Reading a nanobody interface on an Ariadne domain

The surface in question is a mostly helical patch of an Ariadne domain-containing protein from Acariformes, where aromatic and aliphatic side chains sit alongside charged ones. The binder is a nanobody of 119 residues. Every structure and every effect on binding here comes from computation, with no measurement behind it.

Target sequence: MNAREALKKYLFYYERWENHARSLRLEAQTLEQIKTRIHEKVMSNKGTWIDWQYLLDAASLLAKCRYTLQYTYPYAYYMESSRKQLFEYQQAQLEAEIENLSWKIERAETTDRGELENQMDIAEKRRSTLLKDFLSS

Starting nanobody: QVQLQESGGGLVQSGGSLRLSCAASRNIRDLFVMGWYRQAPGNQRELVASITGDGSTNYVDSVKGRFTISRDIAENTVYLQMNSLNPEDTAVYYCKGIWPRGPSLPPYWGKGTQVTVSS

Here is the predicted structure of the unmutated complex.
């Protein structure tokens, strides 16, 4: 790999890192909005905090997924070729699950709870697998 | 640059407990992830447990419920509490740390600590 190609690959991974860092900052605001909406529902006798806890769990998981994925991008740059393709495929899979989870959280009032919880399970499995592979020597 | 020092290994009887420590020379508040690994003679080094900077933990199936990874930011140390030990847990245990710094930072390994579980 020549220096020009290495630089292009580095900038590609840096851009993805930056996008997730920005999304994490914005999603902290989303978490506070979710807490406010839950408070309003409890105050209007539309359930208890326990009934709505799954939304907080979903937002927390989304943040964990982005945190994990964000810091794997620079590592992929240094991976040997035999591991790199599979690892980048796993990154792409988690990226897709993150976007789906983010979209469902933003539409929480119209998203079926079971669908959201199923997406959470999928995303956590992808996150755990990626992190395990990231940590393998 | 970064030094990791494991301690707490030793000889213990089956069913016993040990607590391993991994002291870091760099502030672990900004640590991305720390992992504990083990290597038995004739085997490849395997991941056992990990903790990310946000406090999330992960374990391999063979140690779930028996091992607990934790951290103490004030002591700048990551721990592995190992309970219900059996002879198959005998290995050299290593810690590995990864800190974010710009686009990449090489992983740092400790020198290892021997854990021996007698029957």
């Amino acid at each position: 790999m020549n220096a020009r190609e290495a630089l292009k690959k580095y900038l590609f991974y840096y851009e993805r890192w930056e996008n997730h860092a920005r999304s994490l900052r914005l999603e902290a605001q989303t978490l506070e909005q979710i807490k406010t909406r839950i408070h309003e529902k409890v105050m209007s006798n539309k359930g208890t905090w326990i009934d709505w806890q799954y939304l907080l769990d979903a937002a927390s998981l989304l943040a964990k997924c982005r945190y994990t994925l964000q810091y794997t991008y620079p590592y992929a740059y240094y991976m040997e070729s035999s591991r790199k393709q599979l690892f980048e495929y796993q990154q792409a899979q988690l990226e897709a699950e993150i976007e789906n989870l983010s979209w469902k959280i933003e539409r929480a009032e119209t998203t079926d709870r079971g669908e959201l919880e199923n997406q959470m399970d999928i995303a956590e499995k992808r996150r755990s697998t990626l992190l395990k592979d990231f940590l393998s020597s | 640059q970064v030094q990791l020092q494991e301690s707490g290994g030793g000889l213990v009887q089956s069913g016993g407990s040990l607590r391993l420590s991994c002291a870091a020379s760099r502030n672990i508040r900004d640590l991305f992830v720390m992992g504990w690994y083990r290597q038995a003679p004739g085997n490849q080094r395997e991941l056992v447990a990990s903790i990310t900077g946000d406090g999330s933990t992960n374990y391999v199936d063979s140690v779930k419920g028996r091992f607990t990874i934790s951290r103490d930011i004030a002591e700048n140390t990551v721990y592995l509490q190992m309970n219900s030990l059996n002879p198959e847990d005998t290995a050299v245990y290593y810690c590995k740390g990864i800190w974010p710094r710009g686009p990449s930072l090489p992983p740092y390994w400790g020198k290892g600590t021997q854990v021996t579980v007698s029957s």

Numbering runs sequentially along each chain and follows no antibody scheme. Substitutions are always in the binder, and each mutant is built on and compared with the incumbent, the best design so far. The first incumbent is the starting nanobody, which has no reliably predicted position on the target.

1. Q: Is the mutant with G53S in CDR2 and P103N in CDR3 predicted to be a poorer binder than the incumbent? A: Yes, a poorer one. Both substitutions bring in polar side chains, one replacing flexible glycine and the other rigid proline. Neither design docks convincingly, so contacts cannot explain the decline.

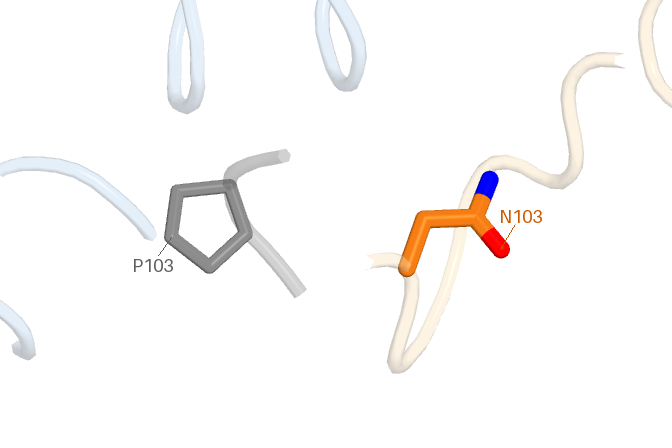
P103N, with the old binder laid onto the new pose and no target residue near enough to draw; close-ups show old side chains in gray, new ones in orange and target residues in blue. In every panel, a dashed line is a polar contact in that particular model; some don't hold up in repeat predictions, and the text doesn't count them.

2. Q: How do L31R in CDR1 and S50K and S56A in CDR2 alter recognition of the target? A: Predicted recognition worsens. The mutant adds positive charge and gives up hydroxyl groups, but its placement is as uncertain as the incumbent's, leaving no contacts to compare.

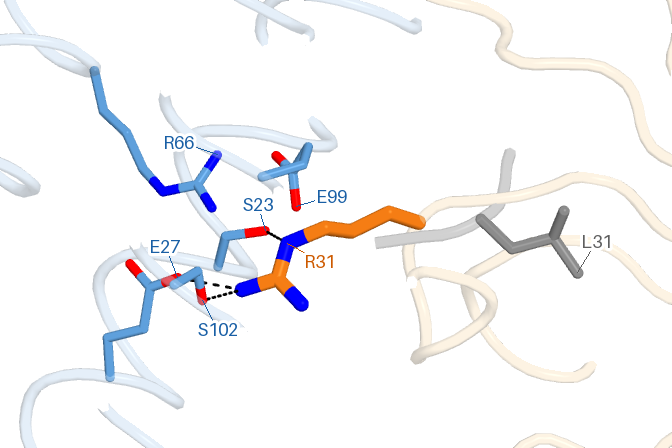
L31R with target Ser23, Glu27, Arg66, Glu99 and Ser102, the old binder laid onto the new pose.

3. Q: What effect do R101E and S104G, both in CDR3, have on affinity? A: Predicted affinity increases, and this mutant becomes the incumbent. A credible pose appears where there was none. Yet Glu101 makes no lasting contact and Gly104 only grazes target Tyr78, so direct contacts hardly explain the gain. The charge reversal or the freer backbone may help the loop settle, but we cannot separate them.

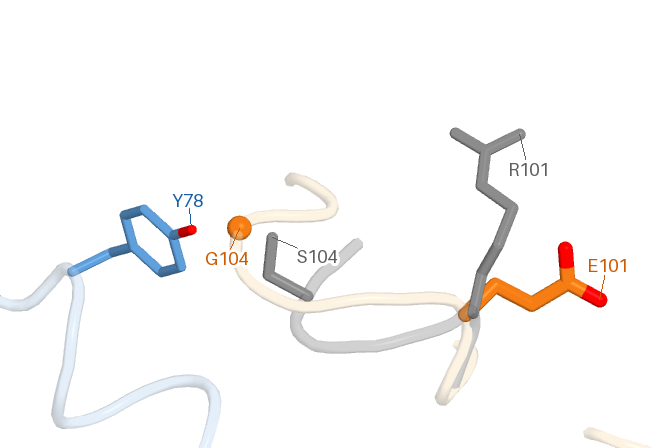
S104G and R101E with target Tyr78, the old binder laid onto the new pose.

4. Q: What is the verdict on F32Y in CDR1, N58S in CDR2 and E101G in CDR3: help, hindrance or neither? A: A large predicted hindrance. In the incumbent, Phe32 rests against target Tyr67, Tyr71 and Phe134, Asn58 hydrogen-bonds to target Arg127 and Ser128, and Glu101 has no regular partner. The mutant has no dependable pose. An added hydroxyl might disturb the aromatic cluster, or serine might be too short to keep asparagine's bonds.

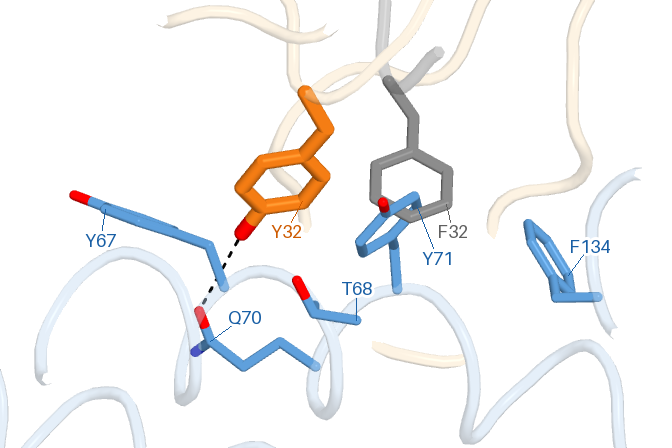
F32Y with target Tyr67, Thr68, Gln70, Tyr71 and Phe134.

5. Q: Is the S50V mutant, changed in CDR2, expected to bind more poorly than the incumbent? A: Yes, far more poorly. Ser50 brushes target Leu131 and Leu135, which would seem good company for valine, yet the model can no longer place the binder with confidence. Perhaps the branched side chain lacks room, or the hydroxyl supports the binder's own structure. Hydrophobic neighbours do not guarantee space for a hydrophobic substitution.

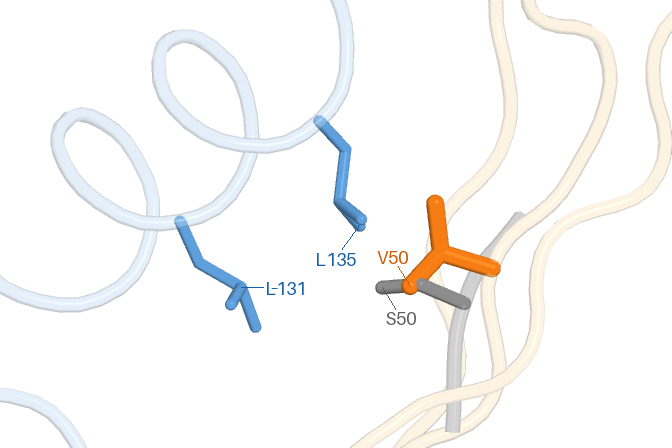
S50V with target Leu131 and Leu135.

6. Q: What do F32G in CDR1 and D54L in CDR2 do to recognition? A: Modelled recognition worsens greatly. Glycine removes the ring that lies against target Tyr67, Tyr71 and Phe134, while leucine replaces an aspartate that also leans on Tyr67. No trustworthy pose remains. Emptying the aromatic cluster is a plausible cause, though losing the acid may matter too.

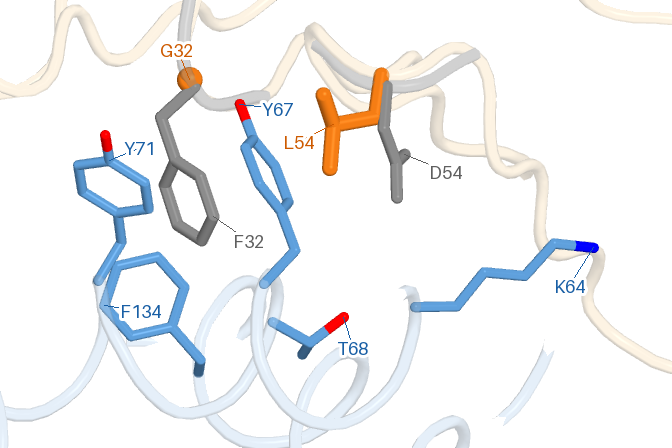
F32G and D54L with target Lys64, Tyr67, Thr68, Tyr71 and Phe134, the mutant laid onto the incumbent's pose.

7. Q: How does affinity respond to F32M in CDR1, S50R in CDR2 and P100I in CDR3? A: Computed affinity falls sharply, and the docking becomes uncertain. Methionine lacks the flat face that Phe32 offers the target's rings. Arginine puts bulk and charge where Ser50 skims target Leu131 and Leu135, and isoleucine replaces a proline nestled against target Tyr71. Any of these could be responsible.

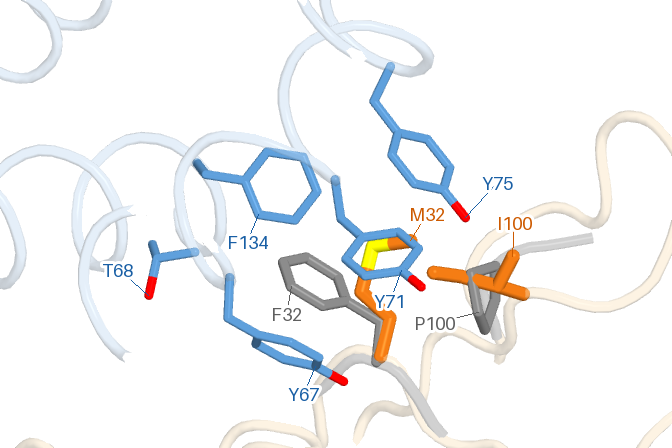
F32M and P100I with target Tyr67, Thr68, Tyr71, Tyr75 and Phe134, the mutant laid onto the incumbent's pose.

8. Q: Do F32L in CDR1 and S56T in CDR2 help, hinder or do neither? A: They are predicted to hinder badly. Both look conservative: leucine keeps a nonpolar side chain at the target's aromatic cluster, and threonine keeps the hydroxyl of Ser56, which lightly touches target Lys64 and Arg127. Even so, the pose becomes unreliable. Shape may matter at either position as much as chemical class.

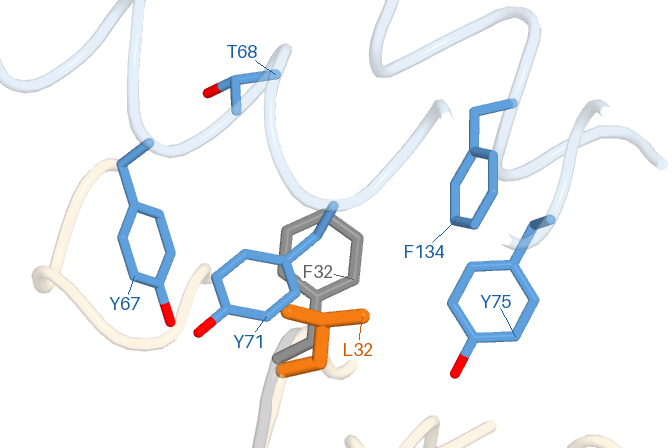
F32L with target Tyr67, Thr68, Tyr71, Tyr75 and Phe134, the mutant laid onto the incumbent's pose.

9. Q: Do V33I in CDR1 and P100L in CDR3 make a poorer binder? A: Yes, a much poorer one by prediction. Val33 sits against target Leu135 and Pro100 against target Tyr71, but the mutant has no settled placement. Both new side chains are larger, which may crowd a snug fit, and losing proline may also loosen CDR3.

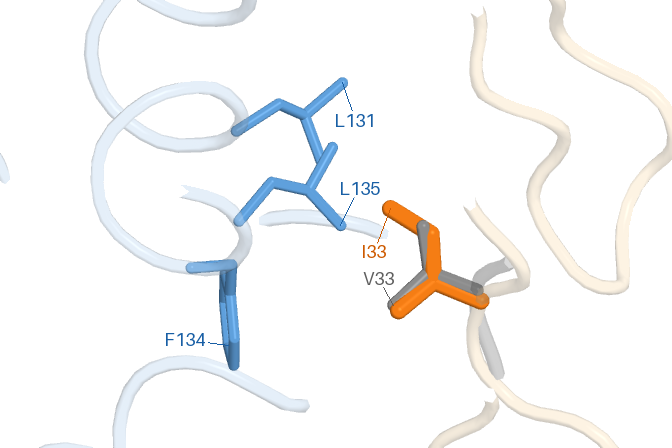
V33I with target Leu131, Phe134 and Leu135.

10. Q: How does S56P in CDR2 change the way the binder recognises the target? A: Predicted recognition becomes far worse. Ser56 has only glancing contact with target Lys64 and Arg127, yet with proline there is no convincing pose. Proline removes the hydroxyl and the backbone NH and restricts the loop, so the damage may lie in the shape of CDR2.

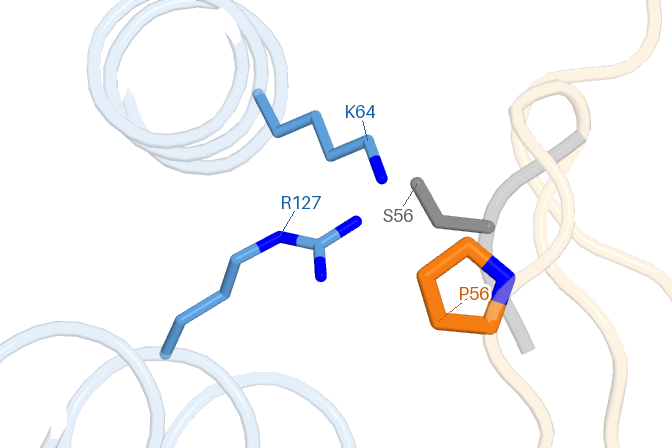
S56P with target Lys64 and Arg127.

11. Q: What does P103L in CDR3 do to affinity? A: Expected affinity decreases. Pro103 lies against target Tyr78, whereas Leu103 meets target Pro74 instead, and the binder's Ile98 loses its packing against target Tyr75. That second change suggests proline also holds the loop in a shape that serves other residues.

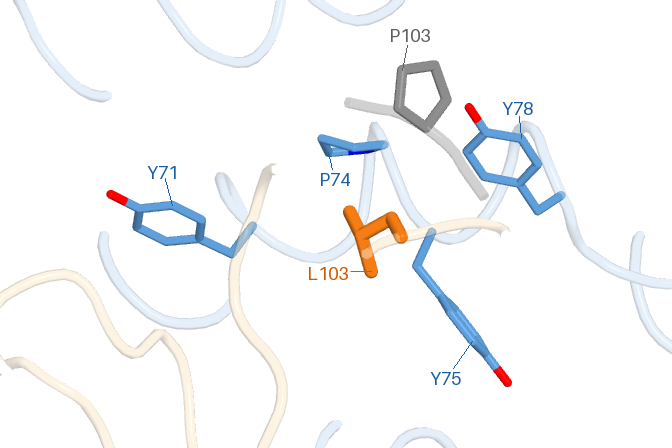
P103L with target Tyr71, Pro74, Tyr75 and Tyr78, the old binder laid onto the new pose.

12. Q: Are G53D and D54S in CDR2, with E101M in CDR3, a help, a hindrance or neither? A: A predicted hindrance. Gly53 and Asp54 give up their contacts with target Tyr67; Asp53 forms a salt bridge with target Arg127, and Ser54 hydrogen-bonds to target Glu124. Met101 grazes target Tyr71 and Tyr75, where glutamate had no stable contact. But the pose shifts: Phe32 gains target Thr68 and Leu131 while losing Phe134, Val33 reaches Leu131, and Asn58 loses its bond to Arg127. The new contacts apparently do not repay those losses.

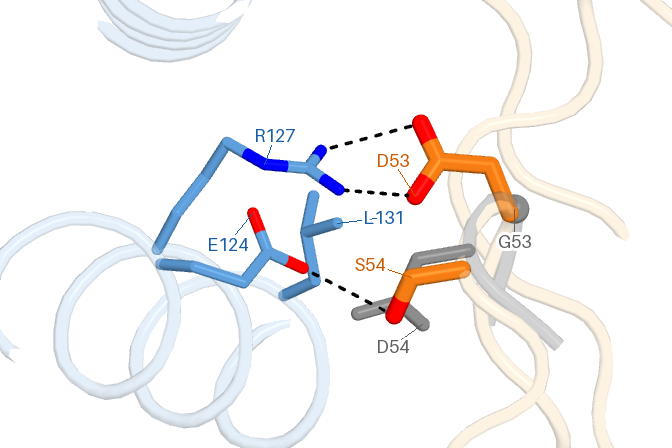
D54S and G53D with target Glu124, Arg127 and Leu131, the old binder laid onto the new pose.

13. Q: Is the mutant with T52V and G53T in CDR2 and L105Y in CDR3 a poorer binder? A: Yes, it is computed to be poorer. In the incumbent, Thr52 presses on target Tyr67 and Leu131, Gly53 skims Tyr67, and Leu105 just reaches target Tyr75. The mutant cannot be placed reliably. A lost hydroxyl, a stiffer turn and a bulkier ring are all possible causes.

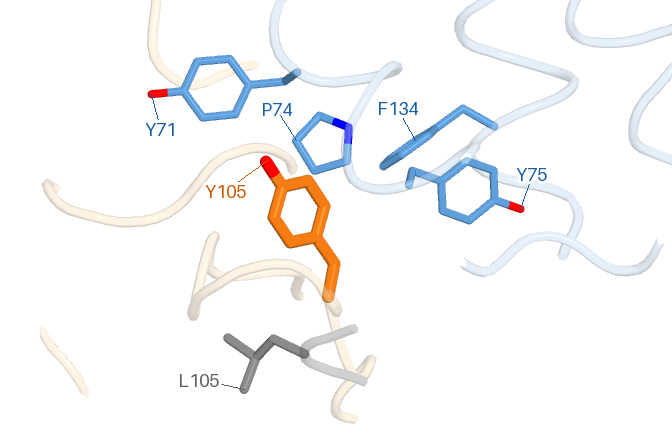
L105Y with target Tyr71, Pro74, Tyr75 and Phe134.

14. Q: How do V33K in CDR1, N58D in CDR2 and P100R in CDR3 affect recognition? A: Modelled recognition deteriorates severely, leaving no credible pose. Positive charges replace the nonpolar contacts of Val33 with target Leu135 and Pro100 with target Tyr71, and burying charge is usually costly. Aspartate replaces the amide that bonds to target Arg127 and Ser128, but this mutant cannot reveal its separate effect.

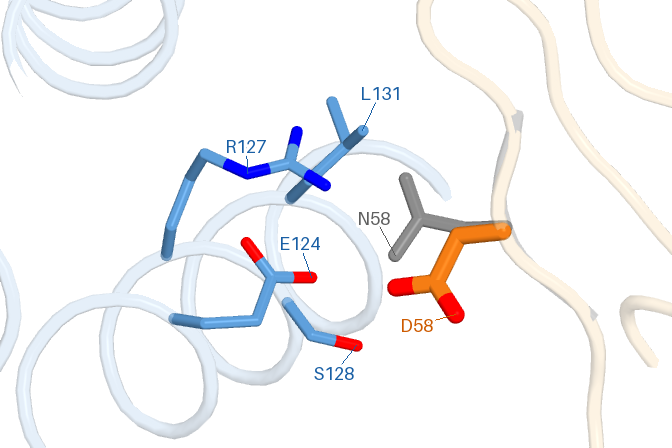
N58D with target Glu124, Arg127, Ser128 and Leu131, the mutant laid onto the incumbent's pose.

15. Q: What is the effect of K96M, at the base of CDR3, on affinity? A: Predicted affinity decreases. Lys96 donates a hydrogen bond to the backbone of target Leu135; methionine cannot, and only brushes that residue. The binder shifts, so that Asp54 trades target Tyr67 for Lys64 and Pro103 meets target Tyr10, while Thr52 loses target Leu131 and Asn58 its bond to Arg127. The lysine's amino group seems to anchor the pose.

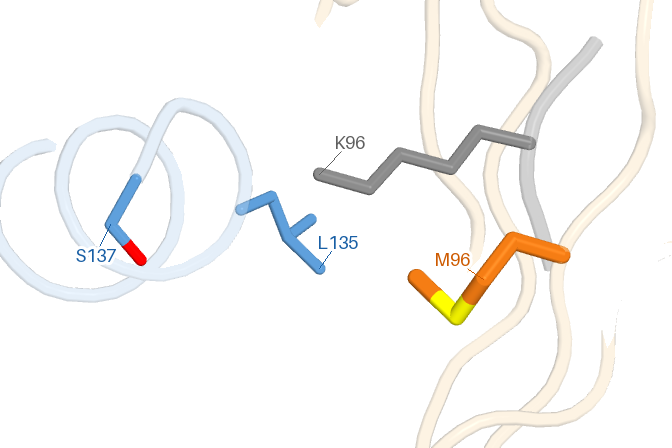
K96M with target Leu135 and Ser137.

16. Q: What is the verdict on N58D alone, in CDR2? A: A predicted help, and it is carried into a new incumbent. Asparagine's hydrogen bonds to target Arg127 and Ser128 give way to a salt bridge with Arg127, which apparently outweighs the like charge of nearby target Glu124. This points to the companions of N58D, or to the combination, as the trouble in mutant 14.

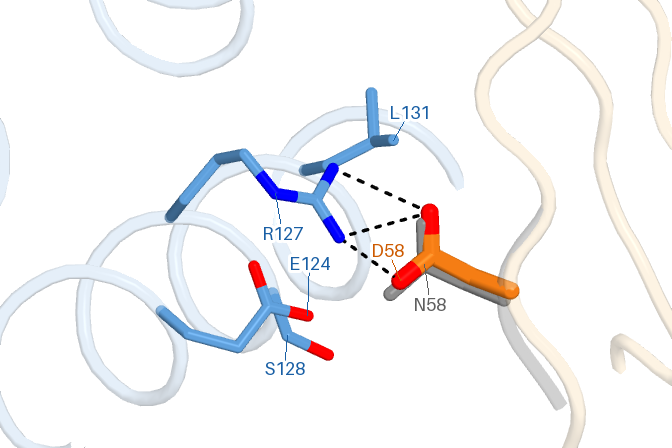
N58D with target Glu124, Arg127, Ser128 and Leu131.

17. Q: Do D54E in CDR2, with G104L and P107A in CDR3, give a poorer binder? A: No, a better one by prediction, and the new incumbent keeps all three. Where Asp54 leaned on target Tyr67, the longer Glu54 lies along target Lys64 and forms a salt bridge with Arg127. Leu104 packs against target Tyr78, which glycine only grazed. Position 107 has no persistent contact either way.

As the pose shifts, Phe32 gains target Thr68, Ser56 swaps target Lys64 for a hydrogen bond to Arg127, and Thr52 leaves target Tyr67. Asp58 escapes target Glu124 and pairs with Lys132. Better charge matching and fuller packing may both contribute.

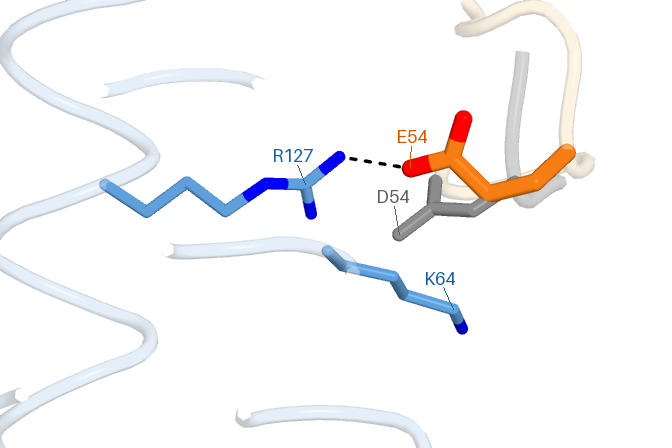
D54E with target Lys64 and Arg127, the old binder laid onto the new pose.

18. Q: How does L104G in CDR3 alter recognition? A: Predicted recognition worsens greatly. Leucine's packing against target Tyr78 dwindles to faint contacts with Pro74, Tyr75 and Tyr78. The binder's Leu31 backbone and Glu54 pick up target Tyr67, and Val33 gains target Leu131. However, Glu54 and Ser56 both lose their polar links to target Arg127, and Asp58 loses its bridge to Lys132. This reversal isolates Leu104, which appears to steady the pose as far away as CDR2.

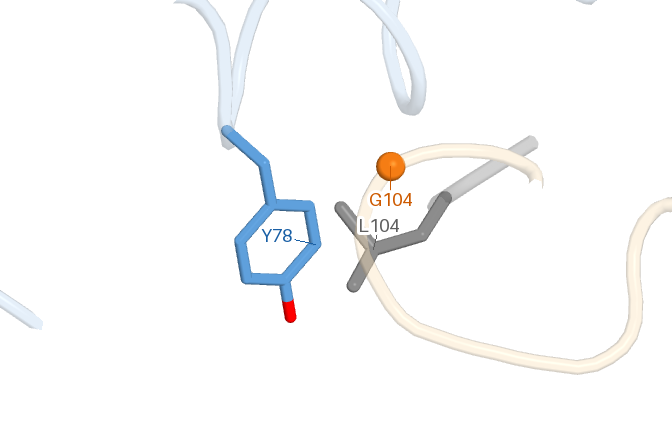
L104G with target Tyr78, the old binder laid onto the new pose.

The best design overall is mutant 17, which carries D54E, N58D, R101E, S104L and P107A relative to the start. It is predicted to bind far better than the starting nanobody, with a confidently modelled interface.

Final nanobody: QVQLQESGGGLVQSGGSLRLSCAASRNIRDLFVMGWYRQAPGNQRELVASITGEGSTDYVDSVKGRFTISRDIAENTVYLQMNSLNPEDTAVYYCKGIWPEGPLLPAYWGKGTQVTVSS

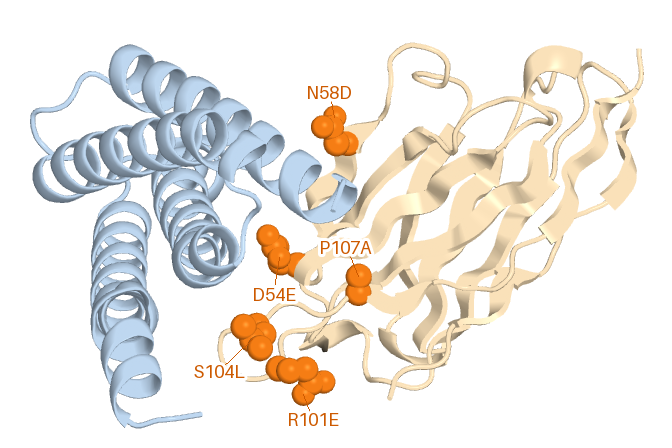
The whole final complex, with the target in pale blue, the binder in pale orange and side chains that differ from the start as orange spheres.

So what does this target want? The predictions favor a closely fitted nonpolar core. The binder's aromatic Phe32 meets target Tyr67, Thr68, Tyr71 and Phe134, while Val33 and framework Leu47 cover target Leu135, and Thr52 covers Leu131. In CDR3, Ile98, Pro100 and Leu105 pack against target Tyr71 and Phe134 between them, and rigid Pro103 meets target Tyr14, Trp17 and Pro74. Position 104 favors leucine's bulk against target Tyr78.

Around that core, the predictions favor acids at binder positions 54 and 58, facing target Arg127 and Lys132 respectively. Ser56 adds a hydrogen bond to Arg127, and Asp58 one to target Ser128. At the target's C-terminal end they favor hydrogen-bond donors: Lys96 and framework Tyr37 reach the backbone of target Leu135, and Lys96 also that of Ser137.

The clearest things to avoid, each tested alone, are valine at binder position 50, proline at 56, methionine at 96, leucine at 103 and a return to glycine at 104. Every mutant that replaces Phe32, Val33 or Pro100 also fares far worse, though always alongside other substitutions, so the predictions favor keeping those residues without establishing the cost of each.